# Shaping a nanobody against the N-acyltransferase YncA

The starting design is a 125-residue nanobody modelled against YncA, an N-acyltransferase from Thalassobacter, which it meets mainly through CDR3.

Target sequence: MTLINDVIAQPHITFRAAPKTDAEIEALIAGPAWVAERDGHVVGYAAYGPFRGSDGYRHTAEHSIAITDAAHGTGLGRALMSTLEEAAQRDNIRTLVAGISGSNPAGIAFHTAVGFVPAGTLPNVGYKAGAWHDLIFMTKALAPAQGA

Starting design: QVQLQESGGGLVQAGGSLRLSCAASGRTDDIYVMGWFRKAPGKEREFVAAIKLSGGTTYYADSVKGRFAFSRDNAKNTVYLQMNSLKPEDTAVYYCVARDYGYRSLTKPEYYQYWGQGTQVTVSS

The two are predicted to dock like this:
Amino acid sequence: MTLINDVIAQPHITFRAAPKTDAEIEALIAGPAWVAERDGHVVGYAAYGPFRGSDGYRHTAEHSIAITDAAHGTGLGRALMSTLEEAAQRDNIRTLVAGISGSNPAGIAFHTAVGFVPAGTLPNVGYKAGAWHDLIFMTKALAPAQGA
Amino acid sequence: QVQLQESGGGLVQAGGSLRLSCAASGRTDDIYVMGWFRKAPGKEREFVAAIKLSGGTTYYADSVKGRFAFSRDNAKNTVYLQMNSLKPEDTAVYYCVARDYGYRSLTKPEYYQYWGQGTQVTVSS
């Protein structure tokens, strides 16, 4: 049973593709995006796109995922991540990369829990709210899609 | 190791129709996207249309949306581009393209590993 089935059983949570705009057509370099809604409010999103532009990295994508505090502990993060991973497999992505601020231990813990492993740290490359932060990379290998 | 063979080009009057075909051979299991680009004299290669083979989703350039339709024959590893309401500005060499992944921009020629030799479409007024 996939994590999506577990989240679908929860009341008031739905997944849908983010709306596409003219800017999204021009930026078809980004992968798919999803939002999770509860009672008409966005409570989470996930998306992936190129890790690097060179052709040699075409099977590697970088993703982002965000969940509101109110949705923590509901399984939503795992469901979004599972949905994203299945789509990435269908796009022939074999590696996902997460870039996580060192100031975000919850993000690191989440990615560890869903099977990412540390892959390196770039010290003091992020600047936010007047402070410098490390960028921590984590990776997860994906199996080929069924019927690939 | 994928070969792409276009056919179906030709001369047609404005308002007319043509159907382009592209047959893929070789390691066709490695194909995730097929599509069409075109090159008119004095212009850069321009995205026309693409299909993601997983799920069958089609994408079109704004200049052809509503006039061109993509389809495929899974049994023959062949895709088709039905071109209707043709205009003189559609005159170009049309190239079939393919690539072994599905997620990056569909509109950049450098993201396609496999290119056919091209077929000429000429739309006269």
């Amino acid at each position: 049973m996939t994590l999506i089935n577990d989240v679908i059983a929860q009341p008031h949570i739905t997944f849908r593709a983010a709306p596409k705009t003219d800017a999204e057509i021009e930026a078809l370099i980004a992968g798919p995006a999803w939002v999770a809604e509860r009672d008409g409010h966005v409570v989470g999103y996930a998306a992936y796109g190129p890790f690097r532009g060179s052709d040699g990295y075409r099977h590697t994508a970088e993703h982002s995922i965000a969940i509101t505090d109110a949705a923590h502990g509901t399984g939503l993060g795992r469901a979004l991540m599972s949905t994203l991973e299945e789509a990435a497999q269908r796009d022939n992505i074999r590696t996902l990369v997460a870039g996580i601020s060192g100031s975000n231990p919850a993000g690191i813990a989440f990615h560890t829990a869903v099977g990412f492993v540390p892959a390196g740290t770039l010290p003091n490359v992020g600047y936010k709210a007047g402070a410098w932060h490390d960028l921590i990379f984590m990776t997860k290998a994906l199996a080929p899609a069924q019927g690939a | 190791q994928v070969q792409l063979q276009e056919s179906g080009g030709g001369l047609v009057q404005a308002g007319g129709s043509l159907r382009l075909s592209c047959a893929a051979s070789g390691r066709t299991d490695d194909i995730y996207v097929m599509g069409w680009f075109r090159k008119a004299p004095g212009k850069e290669r321009e995205f026309v249309a693409a299909i993601k083979l997983s799920g069958g989703t089609t994408y079109y350039a704004d200049s052809v949306k509503g006039r061109f339709a993509f389809s495929r024959d899974n049994a023959k590893n062949t895709v088709y581009l039905q071109m209707n309401s043709l205009k003189p500005e559609d005159t170009a060499v049309y190239y079939c393209v393919a690539r072994d992944y599905g997620y990056r921009s569909l509109t950049k020629p450098e993201y396609y590993q496999y290119w056919g030799q091209g077929t000429q479409v000429t739309v006269s007024s």

Numbering is sequential along each chain and follows no antibody scheme. In CDR3, binder Asp100 forms a salt bridge with target Arg58, while binder Tyr101, Tyr103, Arg104 and Gln113 gather around the same arginine. Binder Ser105 and Leu106 reach target Leu28. A second focus is target Asp91, which is approached by binder Tyr32 from CDR1, Lys52 from CDR2, and Gly102 and Tyr103 from CDR3.

All structures and outcomes here come from computation rather than measurement. Each variant is made from the best design so far, called the template.

## 1. Gly102Pro and Tyr103Phe

Imagine a binder that differs from the starting template only by Gly102Pro and Tyr103Phe in CDR3. How would its affinity compare?

Result: Predicted affinity is lower, and the template stays. Binder Gly102 makes a backbone-to-backbone hydrogen bond with target Asp91, and binder Tyr103 bonds to the backbone of target Arg58 and Thr60. The variant has no reliable placement. Proline lacks a backbone NH and phenylalanine a hydroxyl, so either could cost hydrogen bonds.

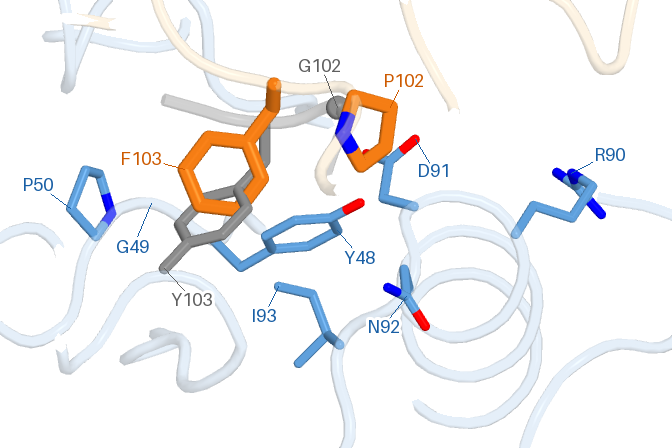
Binder Gly102Pro and Tyr103Phe, with old side chains gray, new ones orange, and target residues including Tyr48, Pro50 and Asp91 blue. Each close-up shows one of several predicted models, with close polar atoms joined by dashes; the discussion ignores those that don't recur across predictions.

## 2. Tyr32Phe

Is Tyr32Phe in CDR1 harmful or helpful to the complex?

Result: Neither; it is predicted to be roughly neutral and is not kept. Binder Tyr32 rests against target Arg90, Asp91 and Asn92. Phenylalanine keeps these contacts and adds target Ala145, suggesting that the ring matters more than the hydroxyl.

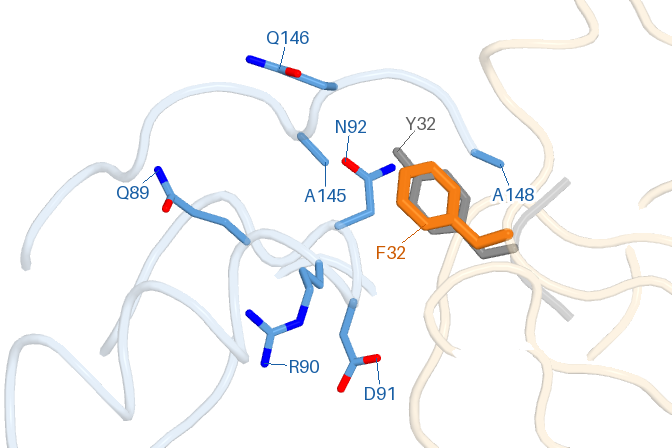
Binder Tyr32Phe beside target Arg90, Asp91, Asn92 and Ala145.

## 3. Arg104Trp

What effect does Arg104Trp in CDR3 have on affinity?

Result: Predicted affinity decreases, so arginine stays. Binder Arg104 hydrogen-bonds to the backbone of target Arg52, Gly53, Ser54 and Tyr57 and lies against target Arg58. With tryptophan, the binding position is uncertain. A rigid indole probably cannot replace a flexible side chain with several hydrogen-bond donors.

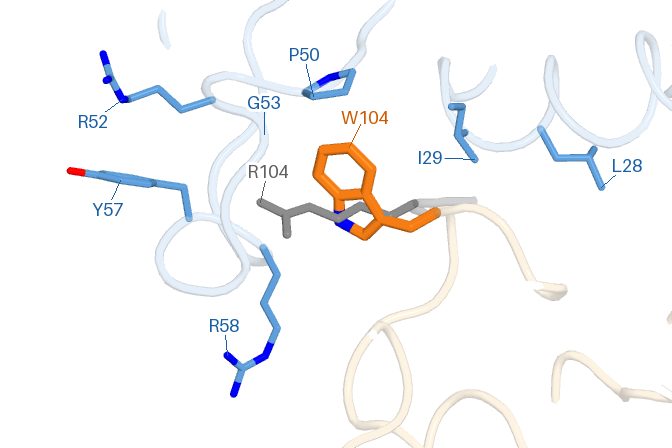
Binder Arg104Trp with target Arg52, Gly53, Tyr57 and Arg58.

## 4. Ser54Tyr

Is the variant with Ser54Tyr in CDR2 worse at binding than the template?

Result: No, it is predicted to bind better and becomes the template. Binder Ser54 only grazes target Arg90. Tyrosine lies against that helix residue and the end of the target chain, Ala145, Gln146, Gly147 and Ala148. The larger side chain appears to cover surface that serine cannot reach.

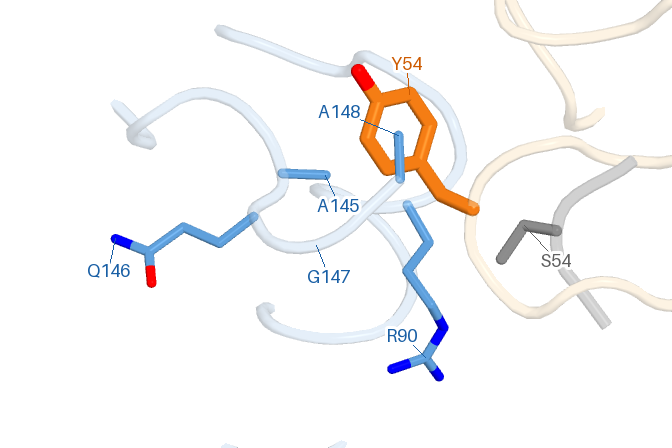
Binder Ser54Tyr with target Arg90 and Ala145 through Ala148.

## 5. Tyr32Phe alongside Tyr54

With binder Tyr54 in place, would you expect Tyr32Phe to destabilise the complex?

Result: No, predicted stability stays about the same, and the template is unchanged. Here binder Tyr32 also hydrogen-bonds to target Asn92. Phenylalanine loses that bond, keeps the packing and adds target Ala145, while binder Ser105 gains a backbone bond with target Leu28. These changes may balance out.

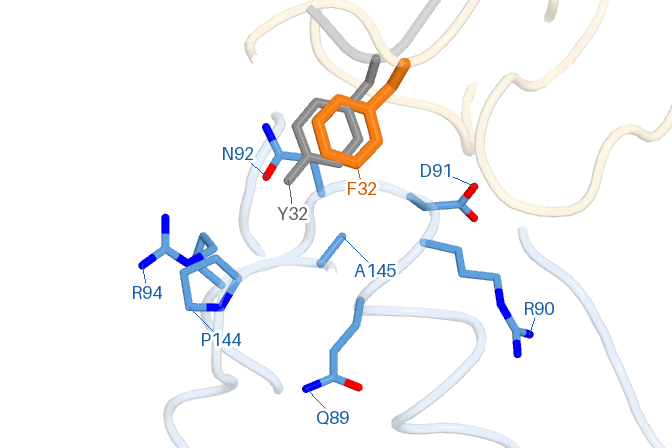
Binder Tyr32Phe near target Arg90, Asn92 and Ala145.

## 6. Tyr103Val

Suppose the only change to the template is Tyr103Val in CDR3. How would affinity compare?

Result: Predicted affinity is comparable, and valine is not adopted. It preserves tyrosine's contacts with target Tyr48, Gly49, Pro50 and Ile93, but loses those with target Asp91 and the Arg58 backbone. Binder Arg104 gains contact with target Pro50. Nonpolar packing seems to be the main job at this position, with no need for a ring.

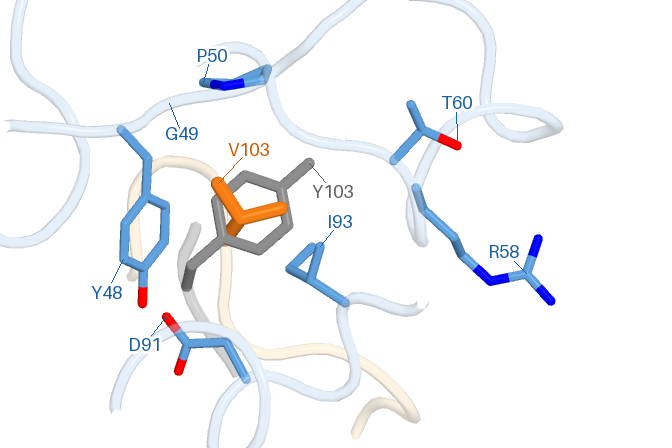
Binder Tyr103Val among target Tyr48, Gly49, Pro50 and Ile93.

## 7. Leu53Asp

Does Leu53Asp in CDR2 help or harm the complex?

Result: It is predicted to be harmful, so leucine remains. Binder Leu53 only brushes target Ala148, yet the variant cannot be placed with confidence. So slight a contact does not explain the loss.

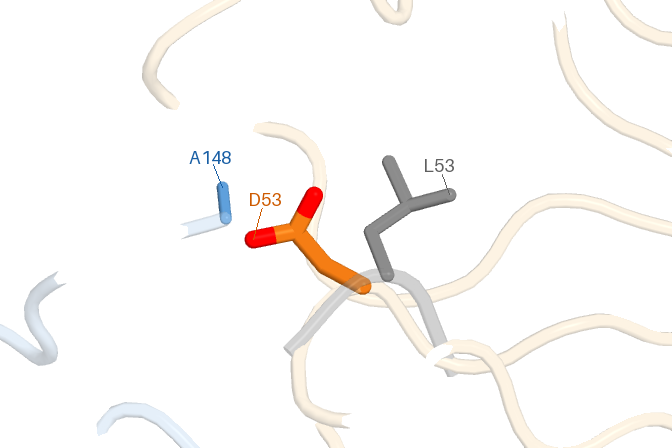
Binder Leu53Asp, laid onto the template's pose, near target Ala148.

## 8. Tyr32Phe and Tyr101Asp

How do Tyr32Phe in CDR1 and Tyr101Asp in CDR3 together affect affinity?

Result: Predicted affinity increases, and both enter the template. Binder Phe32 again trades the hydrogen bond to target Asn92 for contact with Ala145. Binder Asp101 lies against target Arg58, as tyrosine does, but brings a complementary charge. Binder Arg104 gains a salt bridge with target Asp55, although it also sits near the like-charged target Arg58. Since Tyr32Phe alone is neutral on the same template, the gain probably comes from Tyr101Asp, by itself or through the pairing.

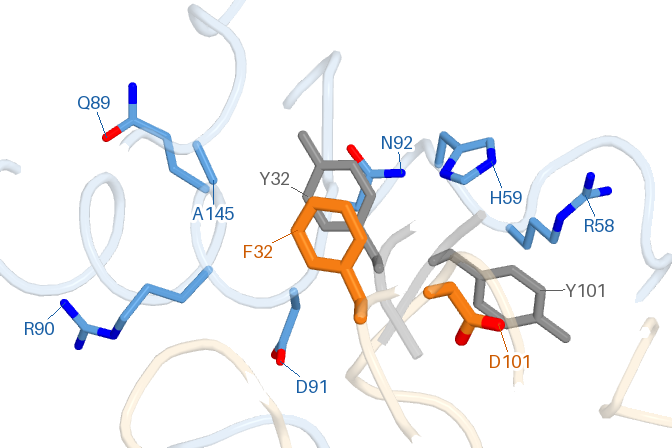
Binder Tyr32Phe and Tyr101Asp with target Arg58, Asp91, Asn92 and Ala145.

## 9. Lys52Leu and Tyr59Arg

Does a variant with Lys52Leu and Tyr59Arg in CDR2 bind worse than the template?

Result: Yes, predicted binding is far worse, and both are discarded. Binder Lys52 forms a salt bridge with target Asp91, whereas binder Tyr59 has no consistent target contact. No dependable pose emerges for the variant. Losing the salt bridge is a plausible cause, but neither substitution is tested alone.

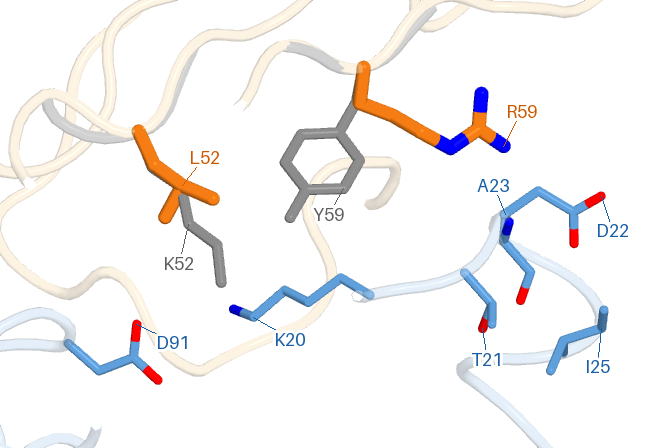
Binder Lys52Leu and Tyr59Arg with target Lys20, Asp22 and Asp91.

## 10. Tyr103Met

Would you expect Tyr103Met in CDR3 to destabilise the complex?

Result: No, the complex is predicted to be greatly stabilised, and this variant becomes the template. Methionine keeps contact with target Tyr48, Pro50 and Ile93 and adds Gly49 and Ala61, both in strands. It gives up tyrosine's contacts with target Arg58 and Asp91 and a hydrogen bond to the Thr60 backbone. A flexible, nonpolar chain may fit this largely hydrophobic patch better. Valine's neutral result on an earlier template hints that reach matters too.

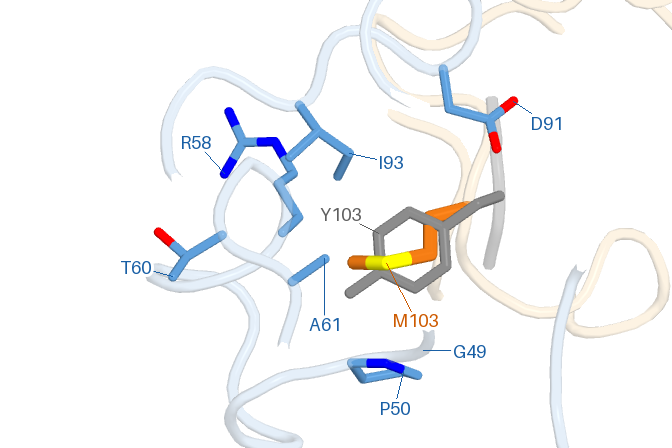
Binder Tyr103Met among target Gly49, Pro50, Ala61 and Ile93.

## 11. Gly102Leu

Picture the template with Gly102Leu as its only change. How would its affinity compare?

Result: Predicted affinity is far lower, so glycine stays. Binder Gly102 holds the CDR3 backbone within hydrogen-bonding distance of the backbone of target Asp91. The leucine variant finds no convincing position, perhaps because a side chain obstructs this close approach.

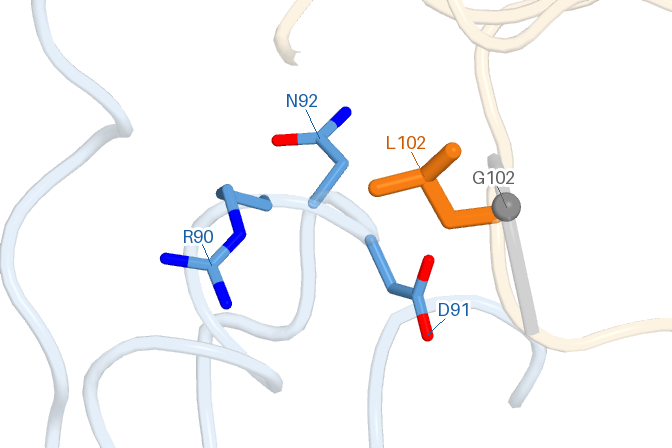
Binder Gly102Leu, laid onto the template's pose, beside target Arg90, Asp91 and Asn92.

## 12. Tyr54Phe

Is Tyr54Phe in CDR2 helpful or harmful to the complex?

Result: It is predicted to be very harmful and is dropped. Binder Tyr54 spans target Arg90 and Ala145 through Ala148, while the variant's placement is uncertain. The hydroxyl appears important, although the template's packing contacts do not show why.

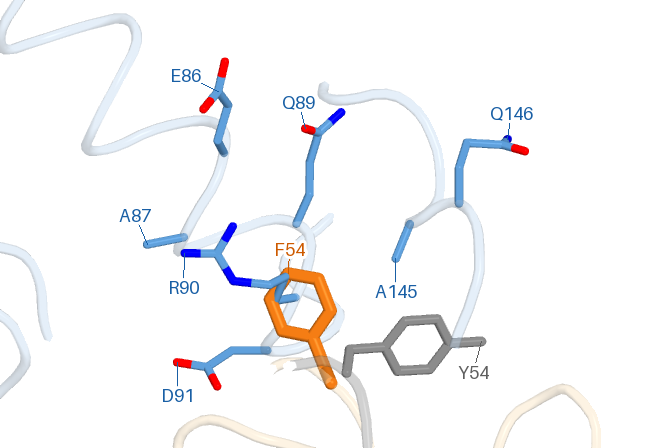
Binder Tyr54Phe, overlaid on the template's pose, with target Arg90, Ala145 and Gln146.

## 13. Phe32Leu and Asp101Ser

What do Phe32Leu in CDR1 and Asp101Ser in CDR3 do to affinity?

Result: Predicted affinity falls sharply, and neither is kept. Binder Phe32 covers target Arg90, Asp91, Asn92 and Ala145, and binder Asp101 adjoins target Arg58. The variant has no trustworthy pose. The missing ring, the missing charge or both could be responsible.

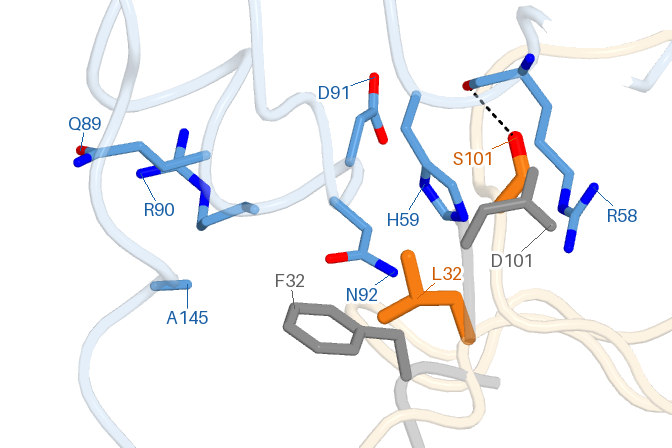
Binder Phe32Leu and Asp101Ser with target Arg58, Arg90, Asn92 and Ala145.

## 14. Gly102His

Is the Gly102His variant worse at binding than the template?

Result: Yes, it is predicted to be far worse, and the template stands. Without a reliable pose, the backbone bond from this CDR3 position to target Asp91 cannot be confirmed. Polar histidine fares like nonpolar leucine, which suggests a need for glycine's small size or backbone freedom.

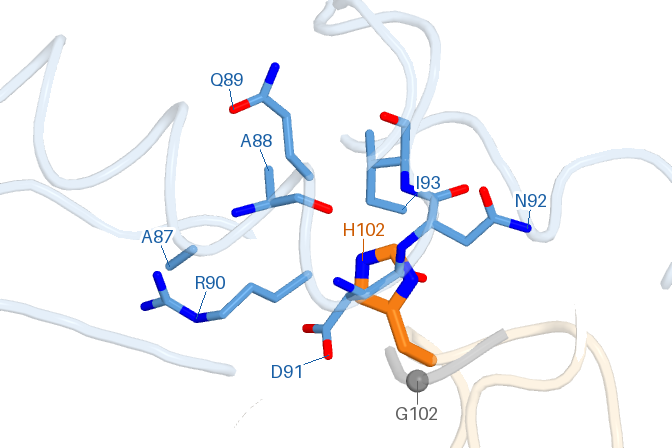
Binder Gly102His, laid onto the template's pose, near target Ala87 through Ile93.

## 15. Asp101Pro and Arg104Pro

Would you expect Asp101Pro and Arg104Pro in CDR3 to destabilise the complex?

Result: Yes, strong destabilisation is predicted, and both are rejected. Binder Asp101 and Arg104 each touch target Arg58, and the latter forms a salt bridge with target Asp55. The variant cannot be positioned reliably. The prolines remove both charges and may distort the loop, but their effects cannot be separated.

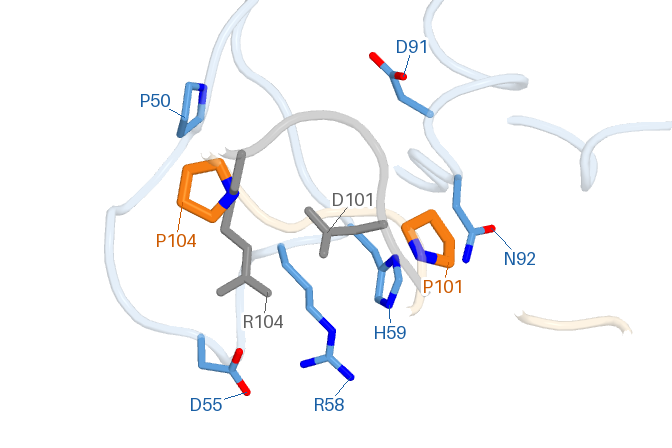
Binder Asp101Pro and Arg104Pro, overlaid on the template's pose, with target Pro50, Asp55 and Arg58.

## 16. Gly55Tyr

Imagine changing the template only by Gly55Tyr in CDR2. How would affinity compare?

Result: Predicted affinity is much lower, so glycine is retained. Binder Gly55 makes only glancing contact with target Arg90, and the variant has no clear binding position. That contact explains little; tyrosine might crowd the interface or alter the loop's shape.

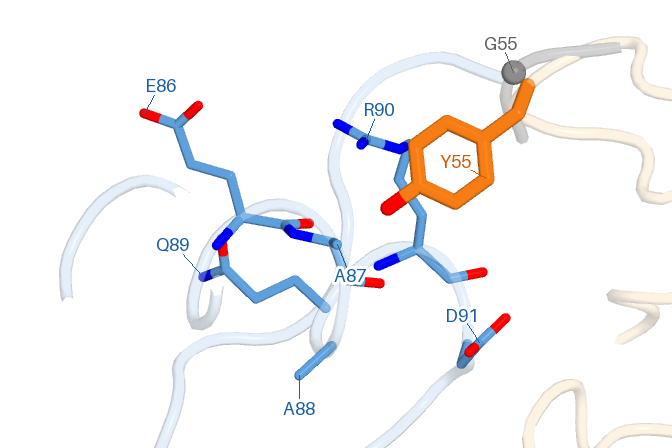
Binder Gly55Tyr, laid onto the template's pose, beside target Glu86 through Asp91.

## 17. Asp100Gln

Does Asp100Gln in CDR3 harm or help the complex?

Result: It is predicted to do substantial harm, and aspartate stays. The salt bridge from binder Asp100 to target Arg58 becomes a hydrogen bond from neutral glutamine. The backbone bond to target Asn92 survives, but binder Phe32 loses contact with target Asp91. The negative charge therefore seems to supply something that hydrogen bonding alone does not.

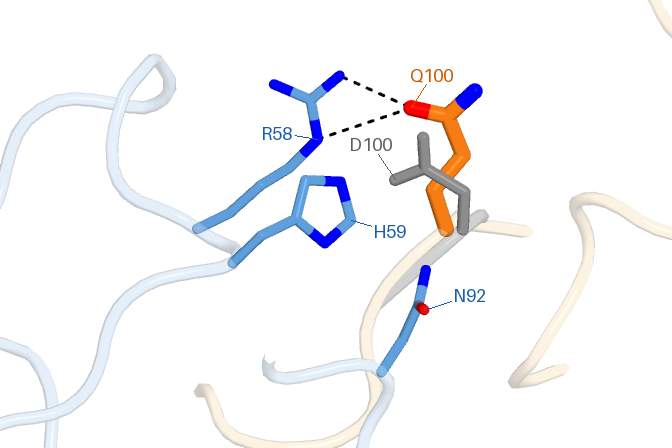
Binder Asp100Gln with target Arg58, His59 and Asn92.

## The final design

The best design is variant 10, which carries Tyr32Phe, Ser54Tyr, Tyr101Asp and Tyr103Met. It is predicted to bind far better than the starting design, with moderate confidence in the modelled interface.

Final sequence: QVQLQESGGGLVQAGGSLRLSCAASGRTDDIFVMGWFRKAPGKEREFVAAIKLYGGTTYYADSVKGRFAFSRDNAKNTVYLQMNSLKPEDTAVYYCVARDDGMRSLTKPEYYQYWGQGTQVTVSS

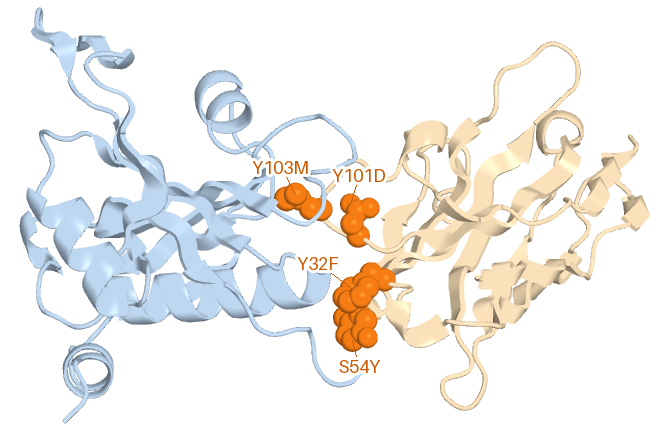
The whole final complex, with the target pale blue, the binder pale orange and the side chains that differ from the start as orange spheres.

## What this target wants from a binder

In CDR3, the predictions favor negative charge beside target Arg58, most clearly from binder Asp100 and probably from Asp101. They favor glycine at binder position 102, against the backbone of target Asp91, and flexible, nonpolar methionine at 103, against target Tyr48, Gly49, Pro50, Ala61 and Ile93. Arginine is preferred at binder position 104, where it pairs with target Asp55.

Around target Arg90 and Asp91, the predictions favor tyrosine at binder position 54, hydroxyl included. The case for a positive charge at binder position 52 and an aromatic ring at 32 is less direct, since each is removed only in a paired substitution. Tyrosine and phenylalanine serve about equally at 32.

The predictions disfavor bulky replacements for binder Gly55 or Gly102, aspartate at 53, phenylalanine at 54, glutamine at 100 and tryptophan at 104. Prolines in the contacting stretch of CDR3 also look best avoided, though that evidence comes only from paired substitutions.